Substitutions in an antibody Fv modelled against ribosomal protein uL23

The target is uL23, a protein of the large ribosomal subunit, from Pseudomonadota.

Target sequence: MKQERLLQILLEPVVTEKSTYVAEAGNQAVFKVCRDATKSEIKAAVESLFSVRVLDVNVVNLKGKMKRHGRFYGRRNGSRKAYVRLSEDSRIELSVNP

Starting Fv: VH: EVQLVESGGGLVQPGGSLRLSCAASGFTISNYYIHWVRQAPGKGLEWVAKILAYYGNTYYADSVKGRFTISADTSKNTAYLQMNSLRAEDTAVYYCSREDIADPDYPLDYWGQGTLVTVSS VL: DIQMTQSPSSLSASVGDRVTITCRASQDIYNYLAWYQQKPGKAPKLLIYSASTLQSGVPSRFSGSRSGTDFTLTISSLQPEDFATYYCQQIYRLRSATFGQGTKVEIK

Structure prediction before any mutation:
């Protein structure tokens, strides 16, 4: 994997009540990632950017909603989320604007 | 091809300051962690600090935290270690090395020749 | 803190000998271990990463293995250029990657 690719894998952190719960209960972080990101690419990106060890990566593809636009149907682009489990001594501080 | 050249070492009194430079060639430091690792005379290796120049994130060993500051200037392709409040136990050869953020498991694949820092009254 | 305990601290061997160096981690670090060679007056050189993967350009007489928290560097037939100090490094905790104390390999 090239360095430029690695820097583009993680789109944004997902900070919700659900993602906060998995962070506390299972030492996980949740990210939106590129549609074509592999588990190994996601692992490398998180490890490099946050200098933490990733033990496991689970990905979920979320379908885009069907939209009616006049007499035509279209599907919005889906999204891909990664649930990233960290080693026991690793933490990622996902900032929320004060 | 890939080279790291340390400079800025010398003799300094306790409580003094010194700035080390790590000049890189054959690669662009922006997408690498640059590490400092030191070795006291006759002793083993001790990790000191690292920086990823692209984002500016830094990490330090507890023994130097608050006294040392790692930085990078991508326009000069150079990393720096600002060492303040120096102590006798900081006496060592200081190596810089690199970690490719895209390689598996992130070992330190290239090292400079080292620069000697002596902290003595 | 993850402590890396190398053994032996030094050894003497002859050219052609099989040499084994052990590094034990104080906790599970999976396969996140690197081995380095350092000759006097020189910078360390990466030999092995991921416990068993040879770095490009490293002779095949070097090998690494893992059994639980015990890691082994083996030189199958010692050569004159292999007399050096060897260090393991845990690369599991990336923010505090610690080294073993080193093993000096000397001429008998």
């Amino acid at each position: 994997m090239k360095q430029e690719r690695l820097l583009q894998i993680l789109l944004e952190p997902v900070v919700t009540e659900k993602s906060t719960y998995v962070a506390e209960a299972g030492n996980q972080a949740v990210f939106k990632v590129c549609r074509d990101a592999t588990k190994s690419e996601i692992k490398a990106a998180v490890e490099s950017l946050f200098s933490v060890r990733v033990l496991d990566v689970n990905v979920v593809n979320l379908k885009g909603k069907m939209k009616r636009h006049g007499r035509f149907y279209g599907r919005r682009n889906g999204s891909r989320k990664a649930y990233v489990r960290l080693s026991e001594d690793s933490r990622i501080e996902l900032s929320v604007n004060p | 091809e890939v080279q790291l050249v340390e400079s800025g070492g010398g003799l300094v009194q306790p409580g003094g300051s010194l700035r080390l430079s790590c000049a890189a060639s054959g690669f662009t430091i922006s997408n690498y962690y640059i590490h400092w690792v030191r070795q006291a005379p006759g002793k083993g290796l001790e990790w000191v600090a690292k920086i990823l120049a692209y984002y500016g994130n830094t990490y330090y060993a507890d023994s130097v935290k608050g006294r040392f500051t790692i930085s990078a200037d991508t326009s000069k392709n150079t990393a720096y270690l600002q060492m303040n409040s120096l102590r006798a136990e900081d006496t060592a050869v200081y190596y810089c090395s690199r970690e490719d953020i895209a390689d598996p498991d992130y070992p330190l694949d290239y090292w400079g020749q080292g620069t000697l820092v002596t902290v003595s009254s | 803190d993850i402590q890396m305990t190398q053994s032996p601290s030094s050894l003497s061997a002859s050219v052609g000998d099989r040499v084994t160096i052990t590094c034990r981690a104080s906790q599970d670090i999976y396969n996140y271990l690197a081995w380095y060679q350092q000759k006097p007056g020189k910078a360390p050189k990466l030999l092995i990463y991921s416990a068993s993967t040879l770095q490009s350009g490293v002779p095949s007489r070097f090998s690494g293995s893992r059994s639980g928290t015990d890691f082994t560097l083996t030189i199958s037939s010692l050569q004159p250029e292999d007399f050096a100090t060897y260090y393991c490094q845990q690369i599991y905790r990336l923010r505090s990657a610690t080294f073993g104390q080193g093993t000096k390999v000397e001429i008998k």

The site includes helical target residues Q3, L6, L7, K43, A44 and E47 to F50, along with loop residues S51 to R53, S87, D89 and R91. Numbering is sequential along each chain, not by an antibody scheme. All structures and effects described here are computed predictions, not measurements. Each round is compared with the parent sequence, the best design up to that point.

Round 1 tests heavy K50L, which ranks far lower than the parent sequence. The lysine, in CDR-H2, hydrogen bonds to target S51, and the variant has no reliable pose. Leucine cannot donate that bond, which suggests that a polar partner for the serine matters.

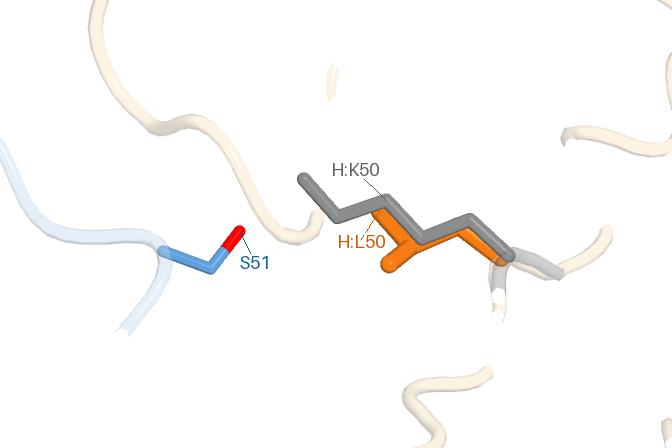
Heavy K50L laid onto the parent pose near target S51, with the old side chain gray, the new one orange and target residues blue. Throughout, dashed lines are the polar contacts of just the one model drawn; the description keeps to bonds found in a majority of the models.

In round 2, light Y92R comes out far behind in the prediction. This CDR-L3 tyrosine lies against target R53 and S87, and its backbone hydrogen bonds to R53. The variant cannot be placed with confidence, plausibly because it trades a ring for a positive charge beside a target arginine.

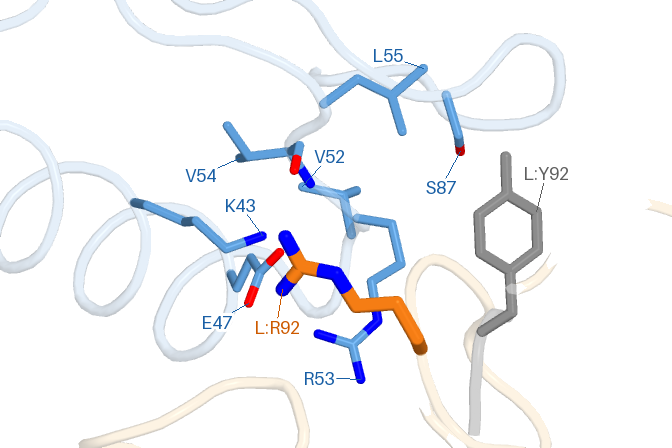
Light Y92R laid onto the parent pose near target R53, L55 and S87.

Round 3 combines heavy L52V + Y55R with light Y32N + R93V, and predicted binding is greatly reduced. In the parent, heavy L52 grazes target S48 and L49, and heavy Y55 rests on L49. Light Y32 hydrogen bonds to target K43 and lies against R53, while light R93 forms a salt bridge with D89. No dependable pose emerges, and the loss cannot be assigned to one substitution.

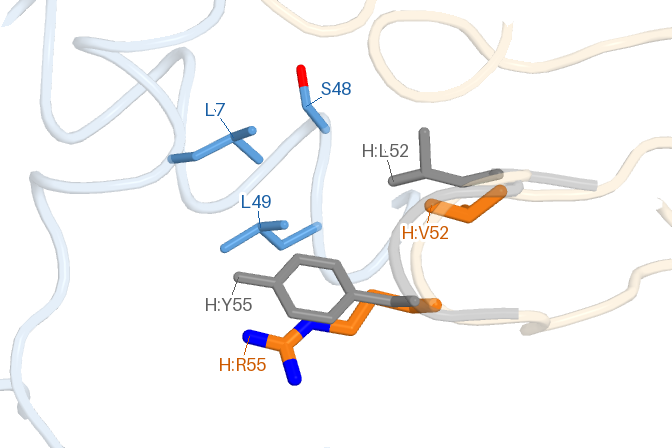
Heavy L52V + Y55R laid onto the parent pose near target L7, S48 and L49.

Heavy Y106K + light Y92M, in round 4, ranks far worse. Heavy Y106, in CDR-H3, hydrogen bonds to target E47 and lies against E47 and R53. The pair thus removes both of these rings from around R53, a possible reason why the pose becomes uncertain, though their effects are not separated.

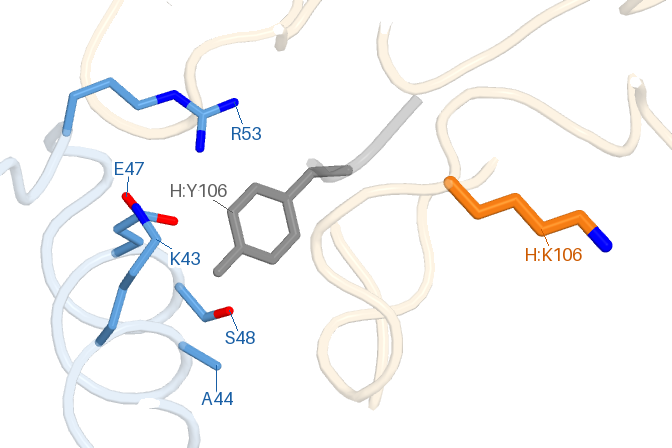
Heavy Y106K laid onto the parent pose near target K43, E47 and R53.

Round 5 introduces light L94W, which is computed to be unfavorable. The leucine fits against target S51 and R53, whereas the tryptophan variant has no trustworthy pose. The larger side chain may be too bulky for this spot.

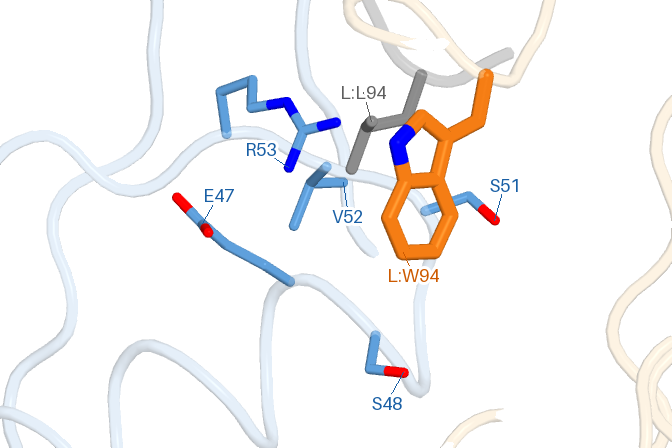
Light L94W near target S51, V52 and R53.

In round 6, heavy N31T + light R95P ranks higher and becomes the parent sequence. In CDR-H1, asparagine only rests against target Q3, while threonine hydrogen bonds to it through both backbone and side chain, although neighboring heavy Y32 loses its own bond to Q3. Light R95 gives up hydrogen bonds to the backbone of target F50, S51 and R91, and proline only brushes S51. Elsewhere, heavy Y33 gains a bond to the target L49 backbone, and the heavy P104 backbone gains one to R53. The contacts point to threonine as the helpful change, but it is not tested alone.

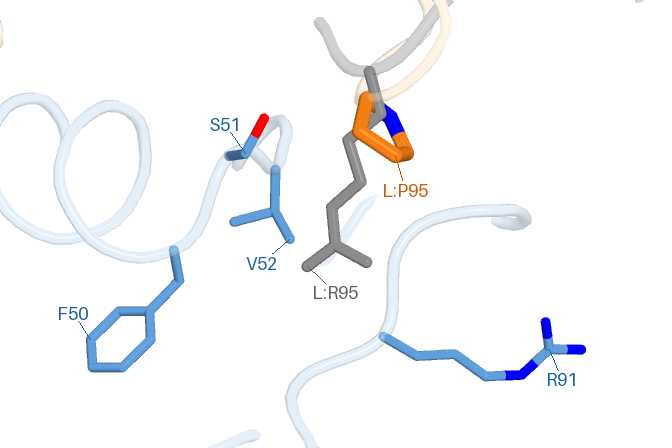
Light R95P near target F50, S51 and R91.

Round 7 tests heavy T31Y + N57V + Y59T with light R93K, and the variant falls far behind in the prediction. The set replaces the threonine bonded to target Q3, the CDR-H2 residues bonded to the backbone of L49 and F50, and the arginine paired with D89. No reliable pose remains. Valine cannot keep the side-chain bond of heavy N57, and threonine probably lacks the reach of heavy Y59, but no single cause is isolated.

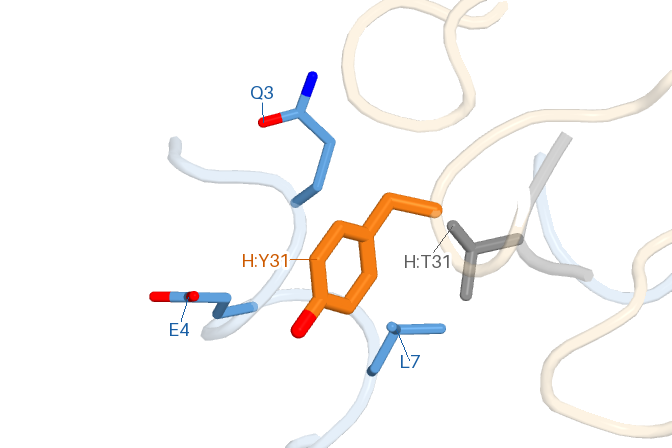
Heavy T31Y near target Q3, E4 and L7.

With heavy D103M + light R93Y in round 8, predicted binding is essentially unchanged, and the parent is kept. Heavy D103 only grazes target S48, and methionine makes no lasting contact. Light Y93 merely brushes target D89, so the salt bridge is lost. That bridge appears dispensable, unless the heavy substitution offsets its loss.

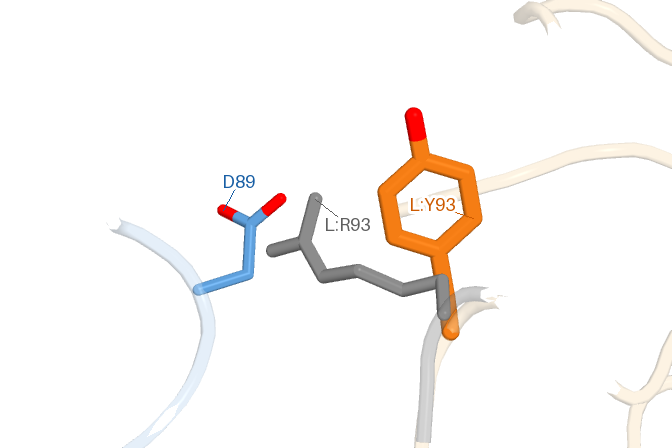
Light R93Y near target D89.

Heavy Y55K, in round 9, is computed to be favorable and is carried forward. Lysine lies against target L49 as tyrosine does, presumably through its aliphatic stem, so a ring is not required here. Light L94 gains packing on target R53, while heavy Y33 loses its bond to L49 and heavy I101 its packing on Q3. These mixed changes do not clearly explain the gain.

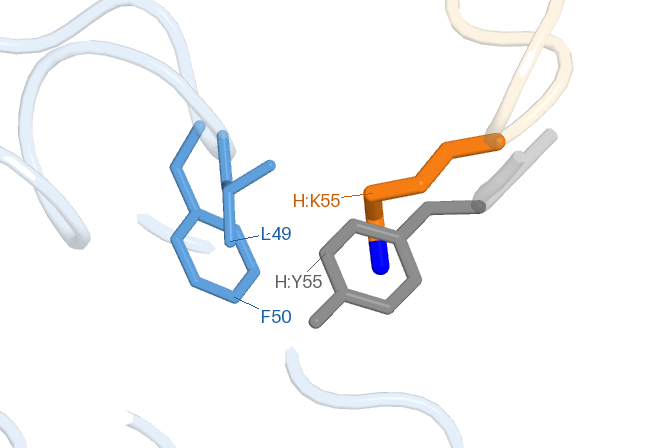
Heavy Y55K near target L49 and F50.

Round 10 combines heavy Y33S + K50H + L52Y with light I91Q and ranks far lower. In the parent, heavy Y33 hydrogen bonds to the target S48 backbone, heavy K50 bonds to S51, heavy L52 grazes L49, and the light I91 backbone bonds to R53. The variant's pose is unreliable. Shortening heavy K50 may contribute, in line with round 1, but any of the substitutions could be responsible.

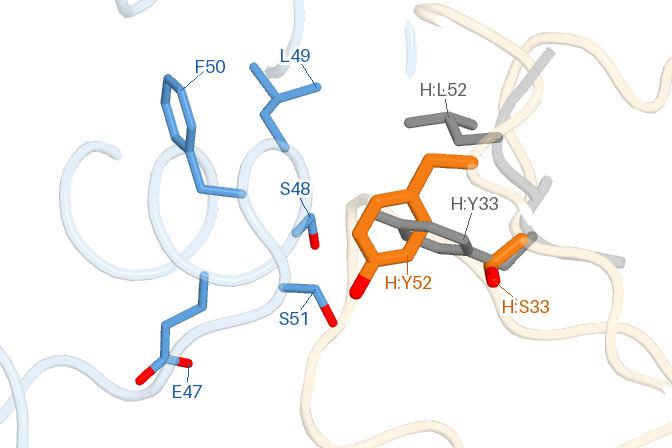
Heavy Y33S + L52Y laid onto the parent pose near target S48, L49 and S51.

In round 11, light I91G greatly reduces predicted binding. Glycine keeps the backbone hydrogen bond to target R53, but heavy P104 loses its packing on target A44 and E47. The isoleucine side chain may therefore act indirectly, supporting CDR-H3 or limiting the flexibility of CDR-L3.

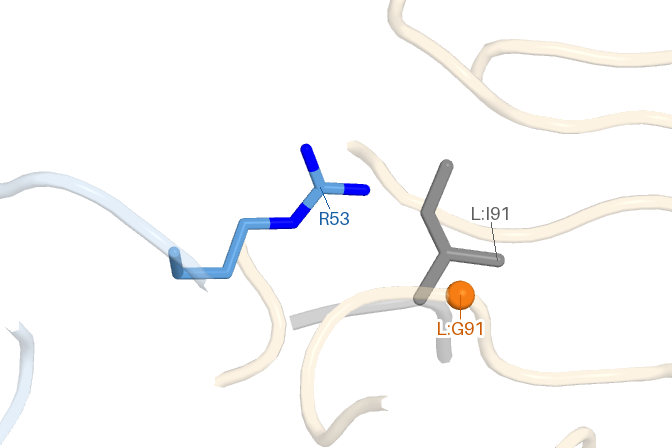
Light I91G near target R53.

Round 12 tests light P95R, which comes out ahead in the prediction and enters the parent sequence. Where proline only brushes target S51, the restored arginine packs against it, hydrogen bonds to the backbone of F50, S51 and R91, and forms a salt bridge with target E93. Its long side chain and guanidinium group suit a cluster of backbone carbonyls. This supports the inference that heavy N31T drives the gain in round 6.

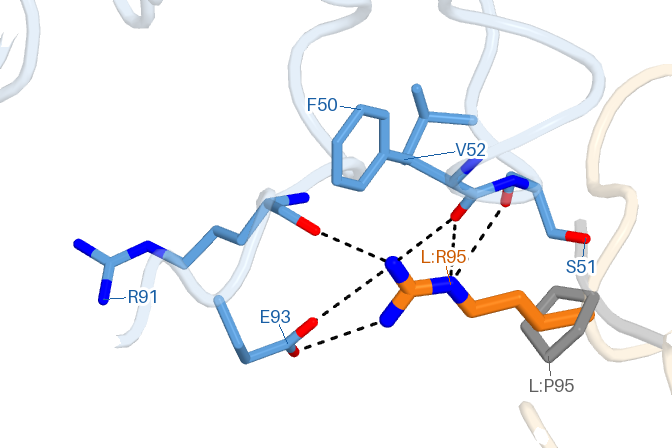
Light P95R near target F50, S51, R91 and E93.

In round 13, heavy A53P + E99S + D103N + Y106L improves predicted binding, and the whole set is retained. In this parent none of these residues contacts the target consistently, not even heavy Y106. Afterward, heavy P53 and S99 still do not, while heavy N103 brushes target S48 and heavy L106 brushes E47, S48 and S51. Heavy K55 gains packing on target L49, and heavy I101 on Q3. The benefit may come from loop shape or from less negative charge near target E47, but no substitution can be credited alone.

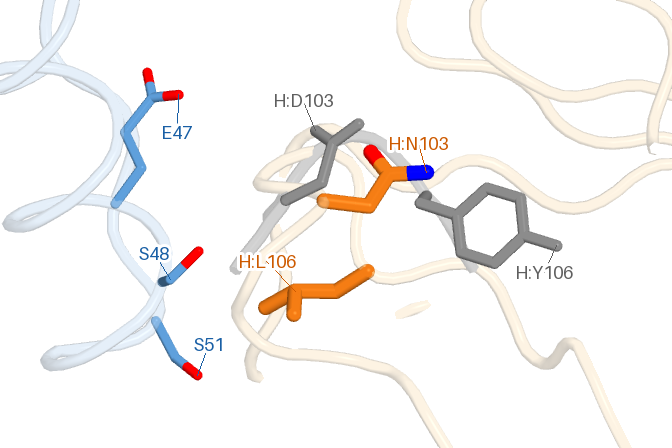
Heavy D103N + Y106L near target E47, S48 and S51, with the parent laid onto the new pose.

Heavy L106I, in round 14, ranks about level with the parent and is not adopted. Isoleucine loses the faint contacts of leucine. Heavy K55 takes over from heavy N57 in bonding to the target L49 backbone, and light Y30 gains packing on target L55 as light Y92 loses its bond to R53. These shifts appear to balance.

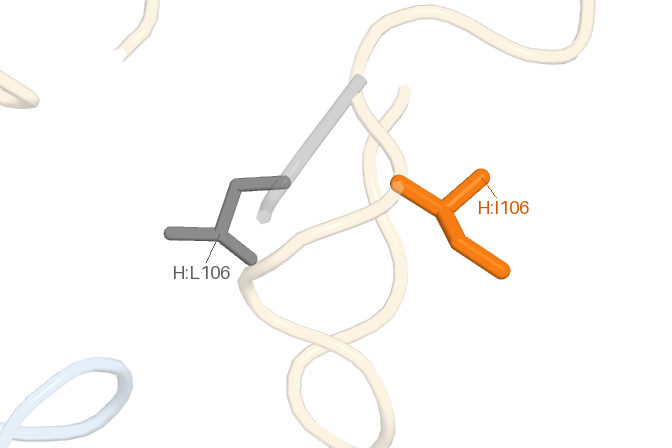
Heavy L106I, with the parent laid onto the new pose and no target residue close enough to be drawn.

Round 15 introduces heavy L52K, which ranks far worse. Both side chains only graze target L49, yet heavy T31 loses its hydrogen bonds to Q3 and heavy Y32 its packing there. A charge beside heavy K50 and K55 may disturb the neighboring loops, an effect that the position's slight direct contact would not suggest.

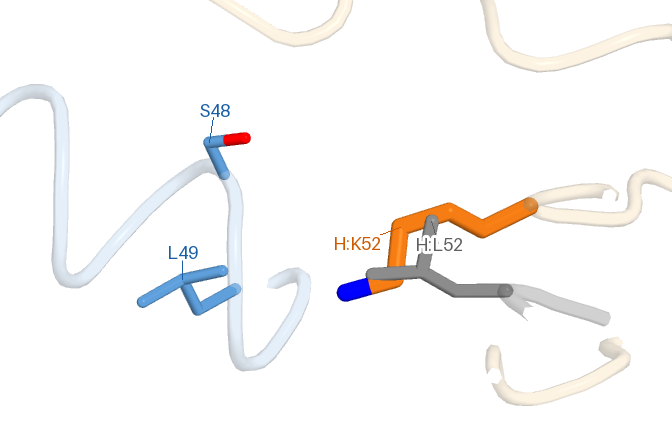
Heavy L52K near target S48 and L49.

The best design is that of round 13, which ranks far higher than the start and has a confidently predicted interface. It carries heavy N31T + A53P + Y55K + E99S + D103N + Y106L, with the light chain back at its starting sequence.

Final Fv: VH: EVQLVESGGGLVQPGGSLRLSCAASGFTISTYYIHWVRQAPGKGLEWVAKILPYKGNTYYADSVKGRFTISADTSKNTAYLQMNSLRAEDTAVYYCSRSDIANPDLPLDYWGQGTLVTVSS VL: DIQMTQSPSSLSASVGDRVTITCRASQDIYNYLAWYQQKPGKAPKLLIYSASTLQSGVPSRFSGSRSGTDFTLTISSLQPEDFATYYCQQIYRLRSATFGQGTKVEIK

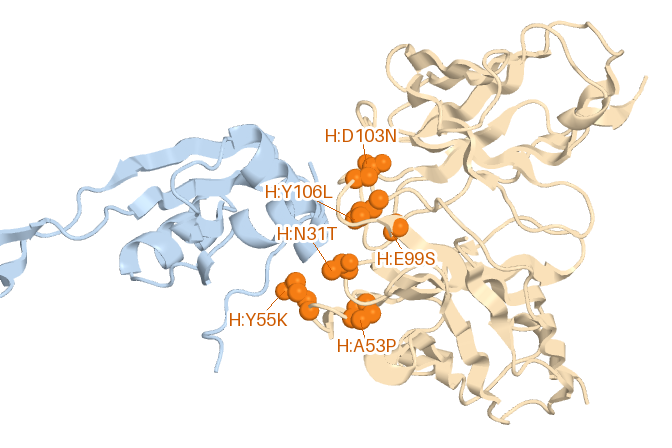
The final complex, with the target pale blue, the binder pale orange and side chains that differ from the start as orange spheres.

Against this target, the predictions favor polar partners along S48 to S51: tyrosines at heavy 33 and 59, lysine at heavy 50, asparagine at heavy 57 and arginine at light 95, largely bonding to the target backbone. Target Q3 is met by hydrogen bonds from heavy T31 and D100, L6 and L7 by hydrophobic heavy I101, and L49 by the stem of heavy K55. Target R53 is held by packing from light Y32, Y92 and L94 and by backbone bonds from light I91, light Y92 and heavy P104. Light 93 and heavy 103 and 106 appear more tolerant. The predictions disfavor leucine at heavy 50, lysine at heavy 52, glycine at light 91, arginine at light 92, tryptophan at light 94, proline at light 95, and replacing several well-engaged residues at once.